A minibinder against the HyCI endopeptidase

The target is hydrogenase 3 maturation endopeptidase HyCI, from a candidate division WOR-3 bacterium: MAEITPASDLKTVILTVGNWERGDDGVGTRIAELLKKRNRTRAIIFDAGVVPENYLGPVIDARPDRVLIVDACLFNGEPGEFRVFDRAEFGNLMVAGFSTHNPPLSLVADLIHAETGAEIYLLGIRPKTATGNQLSPAVQAALEEIVSFIESWVFSD

The starting design is an 85-residue minibinder: HEDDDEDDEERRRKREARREIVQQLLPWFEEVEEEAREEDDEDEDEEIREVIRRIRRFLRPLLKLAADSGDDELVEEILRLLDRL

In silico complex, binder last:
Amino acid sequence: MAEITPASDLKTVILTVGNWERGDDGVGTRIAELLKKRNRTRAIIFDAGVVPENYLGPVIDARPDRVLIVDACLFNGEPGEFRVFDRAEFGNLMVAGFSTHNPPLSLVADLIHAETGAEIYLLGIRPKTATGNQLSPAVQAALEEIVSFIESWVFSD
Amino acid sequence: HEDDDEDDEERRRKREARREIVQQLLPWFEEVEEEAREEDDEDEDEEIREVIRRIRRFLRPLLKLAADSGDDELVEEILRLLDRL
Repeated sequence: MAEITPASDLKTVILTVGNWERGDDGVGTRIAELLKKRNRTRAIIFDAGVVPENYLGPVIDARPDRVLIVDACLFNGEPGEFRVFDRAEFGNLMVAGFSTHNPPLSLVADLIHAETGAEIYLLGIRPKTATGNQLSPAVQAALEEIVSFIESWVFSD
Repeated sequence: HEDDDEDDEERRRKREARREIVQQLLPWFEEVEEEAREEDDEDEDEEIREVIRRIRRFLRPLLKLAADSGDDELVEEILRLLDRL
């Protein structure tokens, strides 16, 4: 009988953010759809679209140990690349899906952390486009890799 | 006994964190108000109004958390911010 490495006992919430009408800014919504369709993760998935602040209550009520926010993010990389940032790194990022006049996503993360103690991470996906109702080819081609990464990341501690 | 002390400390920690988050909103709130005062382009007025709607959507769950915790001073501060918008 094979020794089974126990799955993480951590409760994970995935909070996806994005605007499907603004090109690659819609990547978070597409990831939420794929995660739900594949149904290979125990994480609770909230597709917040353009209103992540509406999900503060539901996320806090879920009492997570970890929250993974998924959004397009401008960092030094090629379109379709993705990186995981911790909460301390949020202050130096311009996160697509918010204008400079909106509450920054870091305040959403800070409130969730304060209320739940959860560690908050951002999976940022490097966009190419900000217009249109379709993902760019580079971001579209990366979707399966990103979804598989998220499924594996939820399984790990 | 010590369980009661730990619960009181956790309530105090959350209370302080909520207040800190409101303080971090204030400079951003002031910047939005200053831009609204200086703006005379109707398209930019709508952009500012949308930002104000997003600020309200953020403040409302914070108001609920403060109210549920009995932090009357923070409730009143959040209500004052909401009235300014």

The site on the target combines helical surface with loops. The helices present hydrophobic Leu56, Ile60, Leu107, Val108 and Leu111, along with polar Glu53, Asn54, Asp110 and Glu115. The loops contribute Val50, Val51 and the stretch from Thr100 to Pro104.

The starting binder meets this surface with two helices. From the first, Lys14 and Arg18 engage the target's Glu115, Ile21, Gln24 and Leu25 lie along the helix bearing Leu107 and Leu111, and Trp28 rests on the loop around His101. From the second, Arg54 and Arg57 pair with the target's Glu53, Phe58 reaches into the hydrophobic patch, and Pro61, Leu62 and Leu65 follow alongside.

Every structure and every statement about binding here comes from computational prediction, with nothing measured. Each candidate adds mutations to the best binder so far, called the reference, and is compared with it.

R54H is predicted to stabilize the complex. On the binder's second helix, Arg54 forms a salt bridge with the target's Glu53, hydrogen bonds to the Val50 backbone and touches Phe98 and Asn102. Histidine instead hydrogen bonds to Glu53 and sits against Asn102 and Pro103. Backbone hydrogen bonds from the binder's Arg13 and Trp28 also disappear, so the gain does not come from added polar contacts. A compact, less flexible ring may simply fit this spot better. R54H is carried forward.

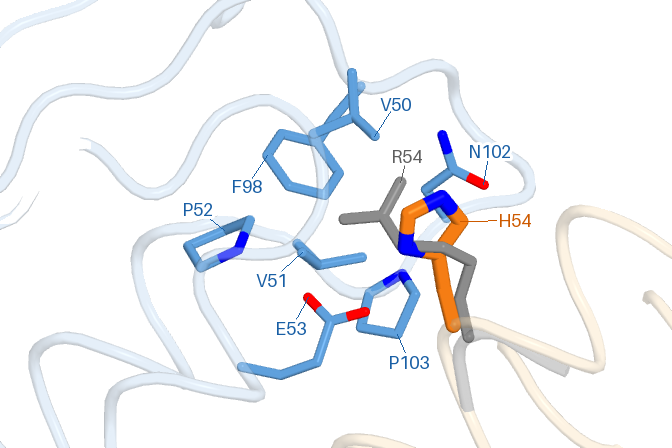
R54H near the target's Glu53, Asn102 and Pro103, with the old side chain in gray, the new one in orange and target residues in blue. The close-ups each come from a single predicted structure, whose polar contacts are dashed; the text follows the consensus of the predictions, so the two can differ.

The candidate carrying K14Y falls far short of the reference in predicted binding. Lys14, on the binder's first helix, lies against the target's Glu115 and hydrogen bonds to its backbone. With tyrosine, the binder has no reliable placement on the target. A slender, positive side chain probably suits this acidic end of the site better than a bulky neutral ring. Lys14 stays.

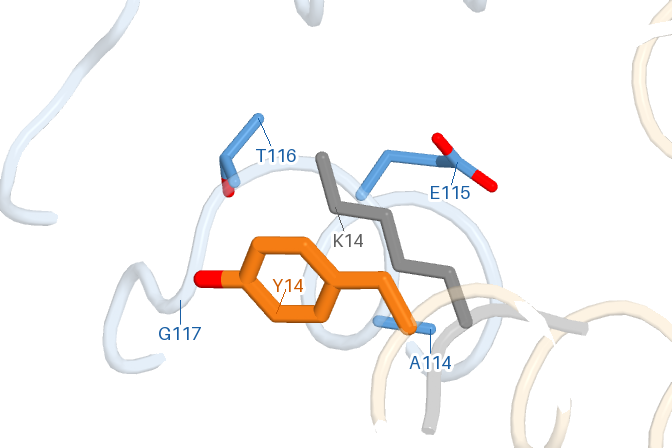
K14Y laid onto the reference pose, beside the target's Ala114, Glu115 and Thr116.

With V32A, the binder is expected to bind about as tightly as the reference. Neither valine nor alanine makes lasting contact with the target from this first-helix position, which is consistent with the tolerance for a smaller side chain. The mutation is not adopted.

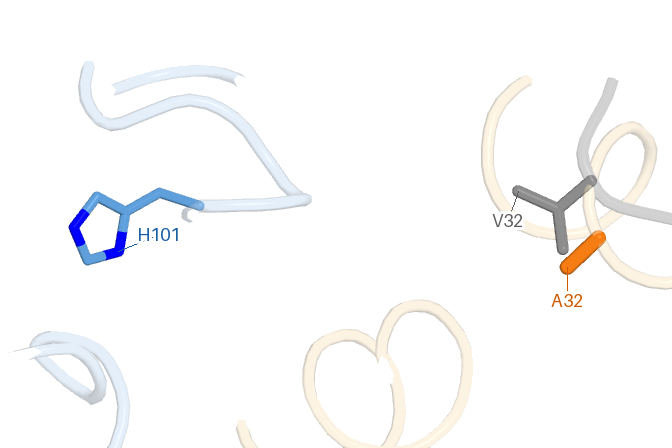
V32A with the target's His101.

Introducing I21K+H54T+F58N sharply lowers predicted affinity. In the reference, the binder's Ile21 covers the target's Asp110 and Leu111, His54 bonds to Glu53, and Phe58 spans Glu53, Leu56, Leu107 and Val108. The candidate has no dependable pose. Placing lysine and asparagine against hydrophobic surface is a plausible cause, but the mutations cannot be judged separately, and none is kept.

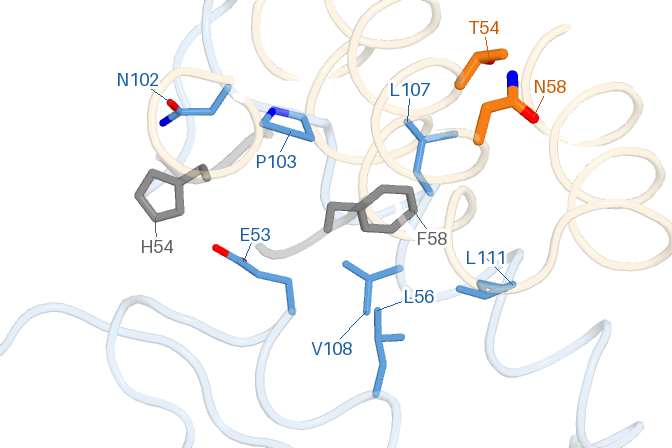
F58N and H54T laid onto the reference pose, among the target's Glu53, Leu56, Pro103, Leu107 and Val108.

Q24F+W28M+L65K is predicted to destabilize the complex severely. The binder's Gln24 normally touches the target's Leu107, Trp28 lies across His101, Asn102 and Pro104, and Leu65 meets Leu111 and Glu115. No convincing complex emerges. Losing the broad tryptophan ring could leave the loop poorly covered, though either other change may contribute. The reference stands.

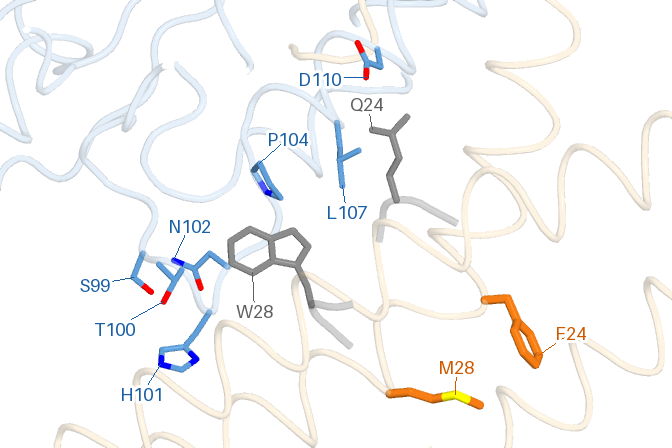
W28M and Q24F laid onto the reference pose, near the target's His101, Asn102, Pro104 and Leu107.

The V51T candidate roughly matches the reference in modelled binding. Val51, on the binder's second helix, rests against the target's His101, whereas the similarly sized threonine only grazes Asn102. Elsewhere, the binder's Arg57 regains a salt bridge with the target's Glu53. Either the changes offset each other or this peripheral contact matters little. Val51 is retained.

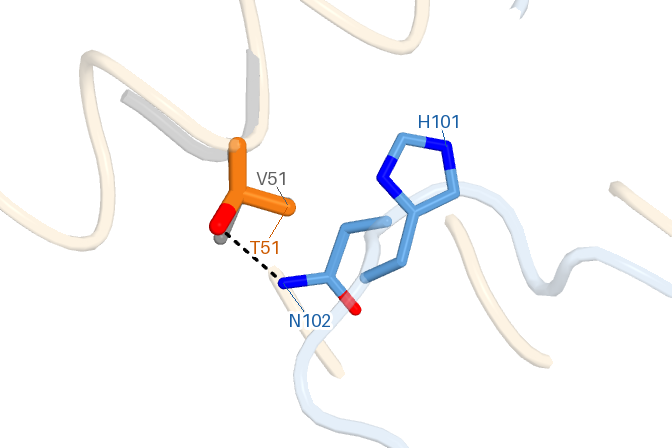
V51T beside the target's His101 and Asn102.

With R18I, the binder is expected to bind much less tightly. Arg18 reaches from the binder's first helix to form a salt bridge with the target's Glu115. Isoleucine has neither the charge nor the length to do so, and the predicted placement becomes unreliable. This single mutation suggests that the charge pair helps anchor the binder. Arg18 stays.

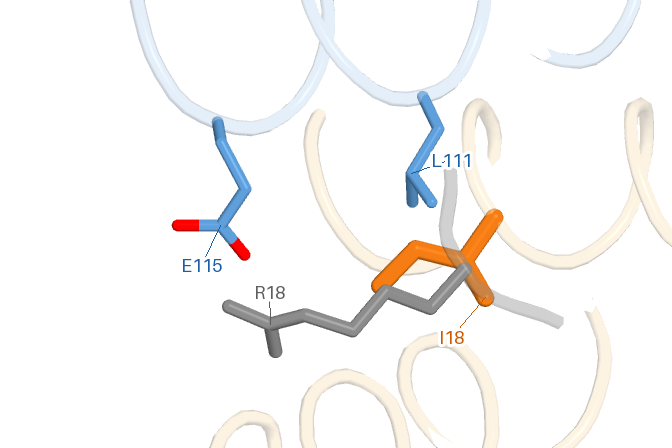
R18I near the target's Leu111 and Glu115.

Introducing E35D+H54L+F58L causes a large drop in predicted affinity. The binder's Glu35 has no persistent target contact in the reference, so suspicion falls on the other positions. Leucine cannot reproduce the hydrogen bond from His54 to the target's Glu53, and it offers less surface than Phe58 to Leu56, Leu107 and Val108. Without a trustworthy pose, these remain guesses. The set is dropped.

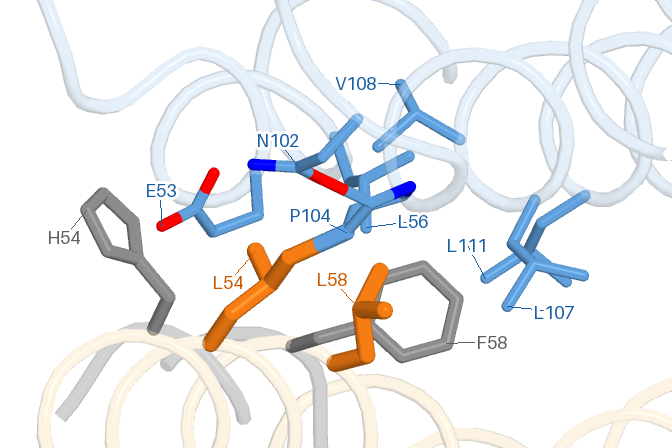
F58L and H54L with the target's Glu53, Leu56, Asn102, Leu107 and Val108.

F58V is predicted to destabilize the complex greatly. Here the binder's Phe58 changes alone, and that is enough to leave the binding arrangement unresolved. Valine is hydrophobic but short, and probably cannot span the target's Leu56, Leu107 and Val108 as the ring does. Its branching near the backbone is also less favorable in a helix. Phe58 stays.

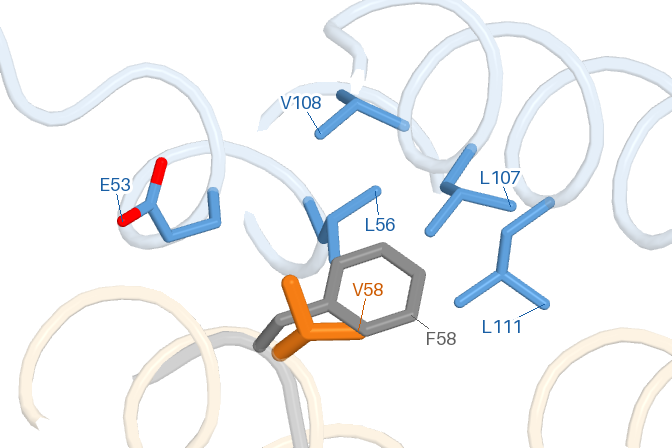
F58V facing the target's Leu56, Leu107, Val108 and Leu111.

The candidate carrying I52K outperforms the reference in predicted binding. Neither side chain holds a contact with the target from this second-helix position, although the binder's Trp28 recovers its hydrogen bond to the target's Thr100 backbone. The effect is presumably indirect, perhaps a small adjustment between the binder's helices, and the contacts do not establish a cause. I52K joins R54H in the reference.

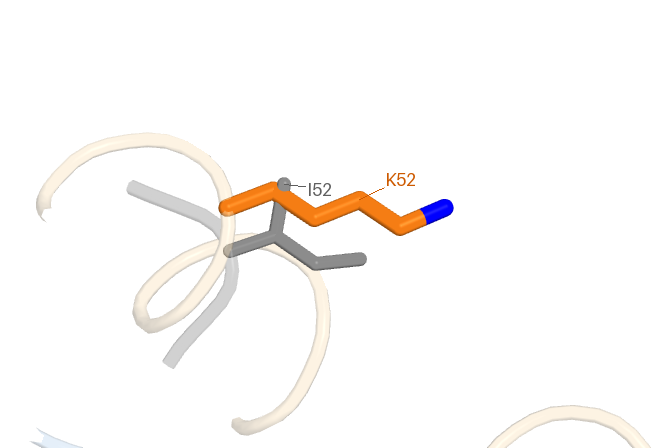
I52K, with no target residue close enough to be drawn.

With K14N+R18Y+R57Q, the binder is expected to bind far more weakly, and its position on the target is uncertain. The mutations remove the positive Lys14 and Arg18 from beside the target's Glu115, as well as Arg57, which lies against Val51, Glu53 and Asn54. The result agrees with the single mutations at binder positions 14 and 18, and says little about glutamine at 57. None is carried forward.

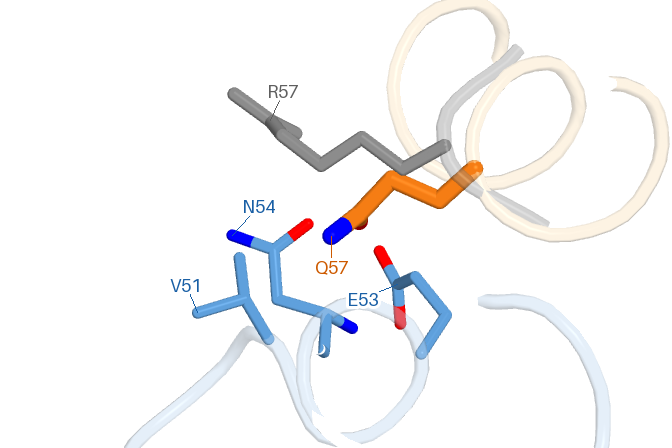
R57Q laid onto the reference pose, beside the target's Val51, Glu53 and Asn54.

Introducing K14Y+E35N+E47A reduces predicted affinity steeply and yields no credible pose. In the reference, the binder's Glu35 makes no stable target contact and Glu47 only brushes the target's His101, while Lys14 bonds to the Glu115 backbone. K14Y had the same effect alone, so it is the likely cause, and the other mutations do not compensate. The reference is unchanged.

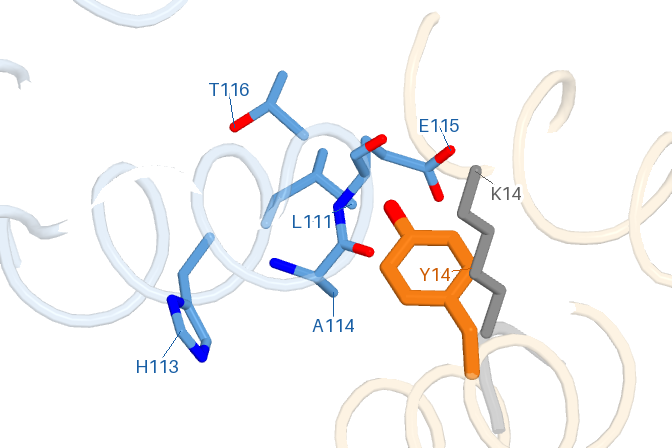
K14Y laid onto the reference pose, near the target's His113, Ala114 and Glu115.

I55L+L62E+L65Q is predicted to destabilize the complex markedly. The binder's Ile55 has no consistent target contact at this stage, but Leu62 touches the target's Leu111 and Leu65 touches Glu115. The candidate cannot be placed with confidence. Glutamate at 62 would bring a negative charge against a leucine and near an acidic residue, a plausible but untested explanation. The set is not kept.

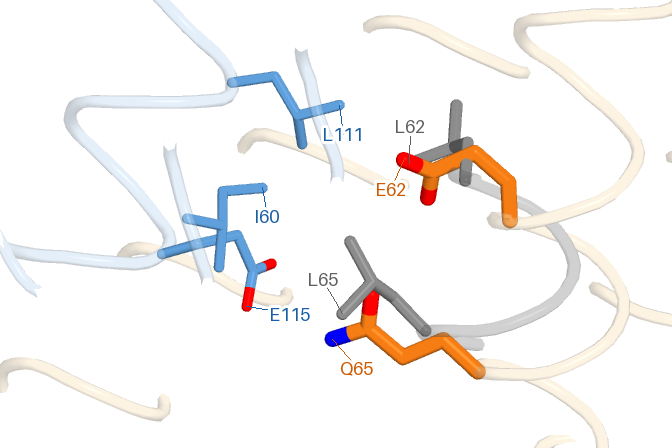
L65Q and L62E laid onto the reference pose, with the target's Ile60, Leu111 and Glu115.

The F29K candidate underperforms the reference in modelled binding. Neither residue at this first-helix position engages the target steadily, yet the interface shifts. The binder's Trp28 loses its bond to the target's Thr100, while Leu25 picks up Pro103, and Glu50 and His54 pick up His101. Phe29 may support the binder's own fold, though the target contacts cannot confirm that. It is retained.

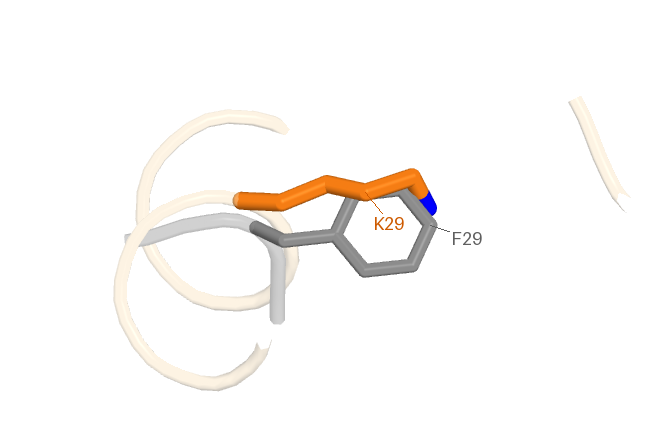
F29K, with no target residue within drawing range.

With L65R, the binder is expected to bind less tightly. Like Leu65, the arginine touches the target's Glu115, and it adds contact with Ile60 and a salt bridge to Asp61. Farther away, the binder's Trp28 loses its Thr100 bond and other contacts rearrange. The new charge pair may not repay the cost of confining a long, charged side chain beside hydrophobic surface. Leu65 stays.

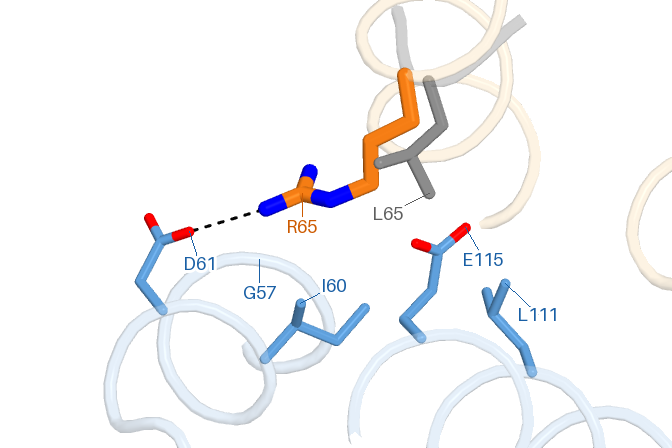
L65R near the target's Ile60, Asp61, Leu111 and Glu115.

Introducing I55V+R57N+P61A raises predicted affinity. The binder's Asn57 gives up the arginine's contact with the target's Val51, stays against Glu53 and Asn54, and adds a hydrogen bond to Asn54. Ala61 touches the target's Leu56 as proline did, and Val55, like isoleucine, makes no regular contact. The binder's Leu65 now reaches Ile60 and Leu111, and Leu25 reaches Pro103, while Trp28 loses its Thr100 bond. Removing a proline may let the second helix settle more closely, but no mutation can take the credit alone. All three enter the reference.

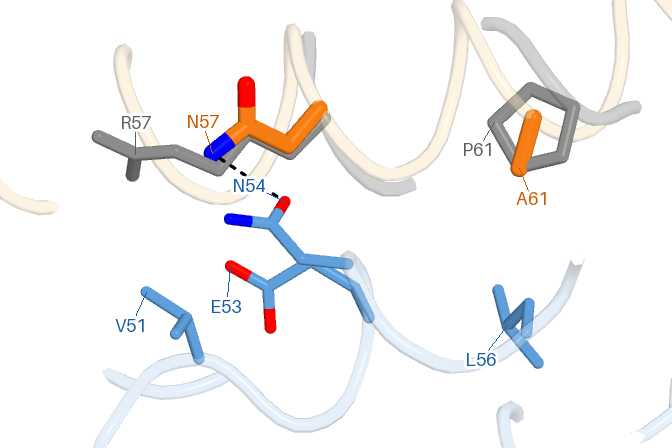
R57N and P61A beside the target's Val51, Glu53, Asn54 and Leu56.

E47K+F58V+L65F is predicted to destabilize the complex substantially. The binder's Lys47 touches the target's His101 as glutamate did. Val58 keeps Glu53 and Pro103 but loses the phenylalanine's contacts with Leu56, Leu107 and Val108. Phe65 keeps Ile60 and Glu115 but loses Leu111. The thinner hydrophobic coverage fits the earlier result for F58V alone, although the other mutations may add to the loss. None is adopted.

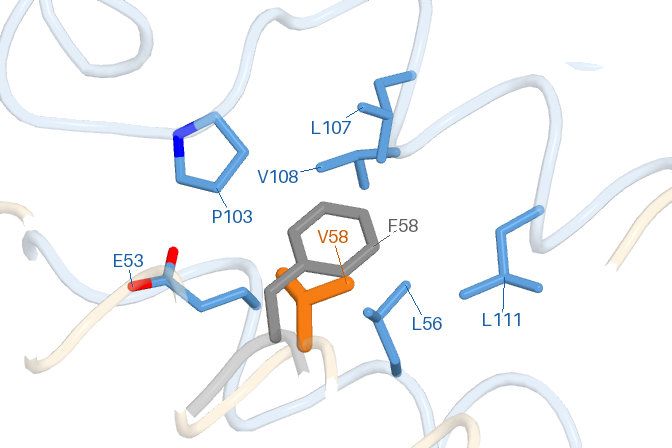
F58V with the target's Glu53, Leu56, Pro103, Leu107 and Val108.

The candidate carrying L25V+N57R+F58K trails the reference by a wide margin in predicted binding, with no well-defined pose. It shortens the binder's Leu25, which covers the target's Pro103 and Leu107, removes the asparagine that bonds to Asn54, and puts a charge where Phe58 meets the hydrophobic patch. Arg57 was compatible with earlier references, so F58K is the stronger suspect, though it is not isolated. The reference stands.

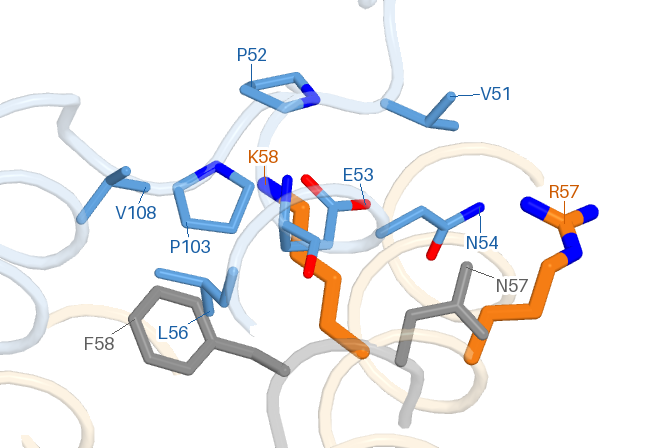
F58K and N57R laid onto the reference pose, near the target's Glu53, Asn54, Leu56 and Val108.

The best design overall carries I52K+R54H+I55V+R57N+P61A. It is predicted to bind far better than the starting design, with a confidently modelled interface.

Its sequence is: HEDDDEDDEERRRKREARREIVQQLLPWFEEVEEEAREEDDEDEDEEIREVKRHVRNFLRALLKLAADSGDDELVEEILRLLDRL

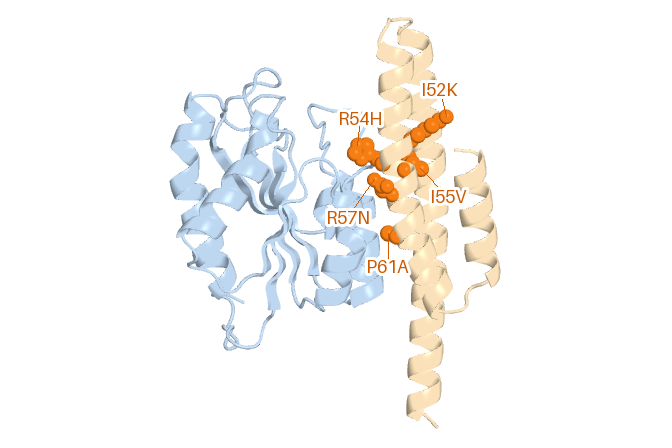
The whole final complex, with the target in pale blue, the binder in pale orange and side chains that differ from the start as orange spheres.

For this target, the predictions favor a large aromatic side chain at binder position 58, covering the target's Leu56, Pro103, Leu107 and Val108. Every candidate that replaces Phe58 fares much worse, though only valine is tested alone. They also favor Lys14 and Arg18 beside the target's Glu115, where a single neutral replacement of either is very costly. Around these anchors, the best model keeps the binder's Ile21, Leu25, Leu62 and Leu65 on hydrophobic surface and Trp28 on the target's His101 loop. Evidence for most of these comes only from combined mutations.

Near the target's Glu53 and Asn54, the predictions favor compact hydrogen-bonding side chains: histidine at binder position 54 and, as part of a combined change, asparagine at 57 with valine at 55 and alanine at 61. Away from the interface, they prefer lysine at 52 and the original Phe29, while V32A and the peripheral V51T make little difference. The predictions argue against shrinking Phe58, removing the positive charges near Glu115, placing charges against the hydrophobic patch, or counting on an extra salt bridge to raise predicted affinity.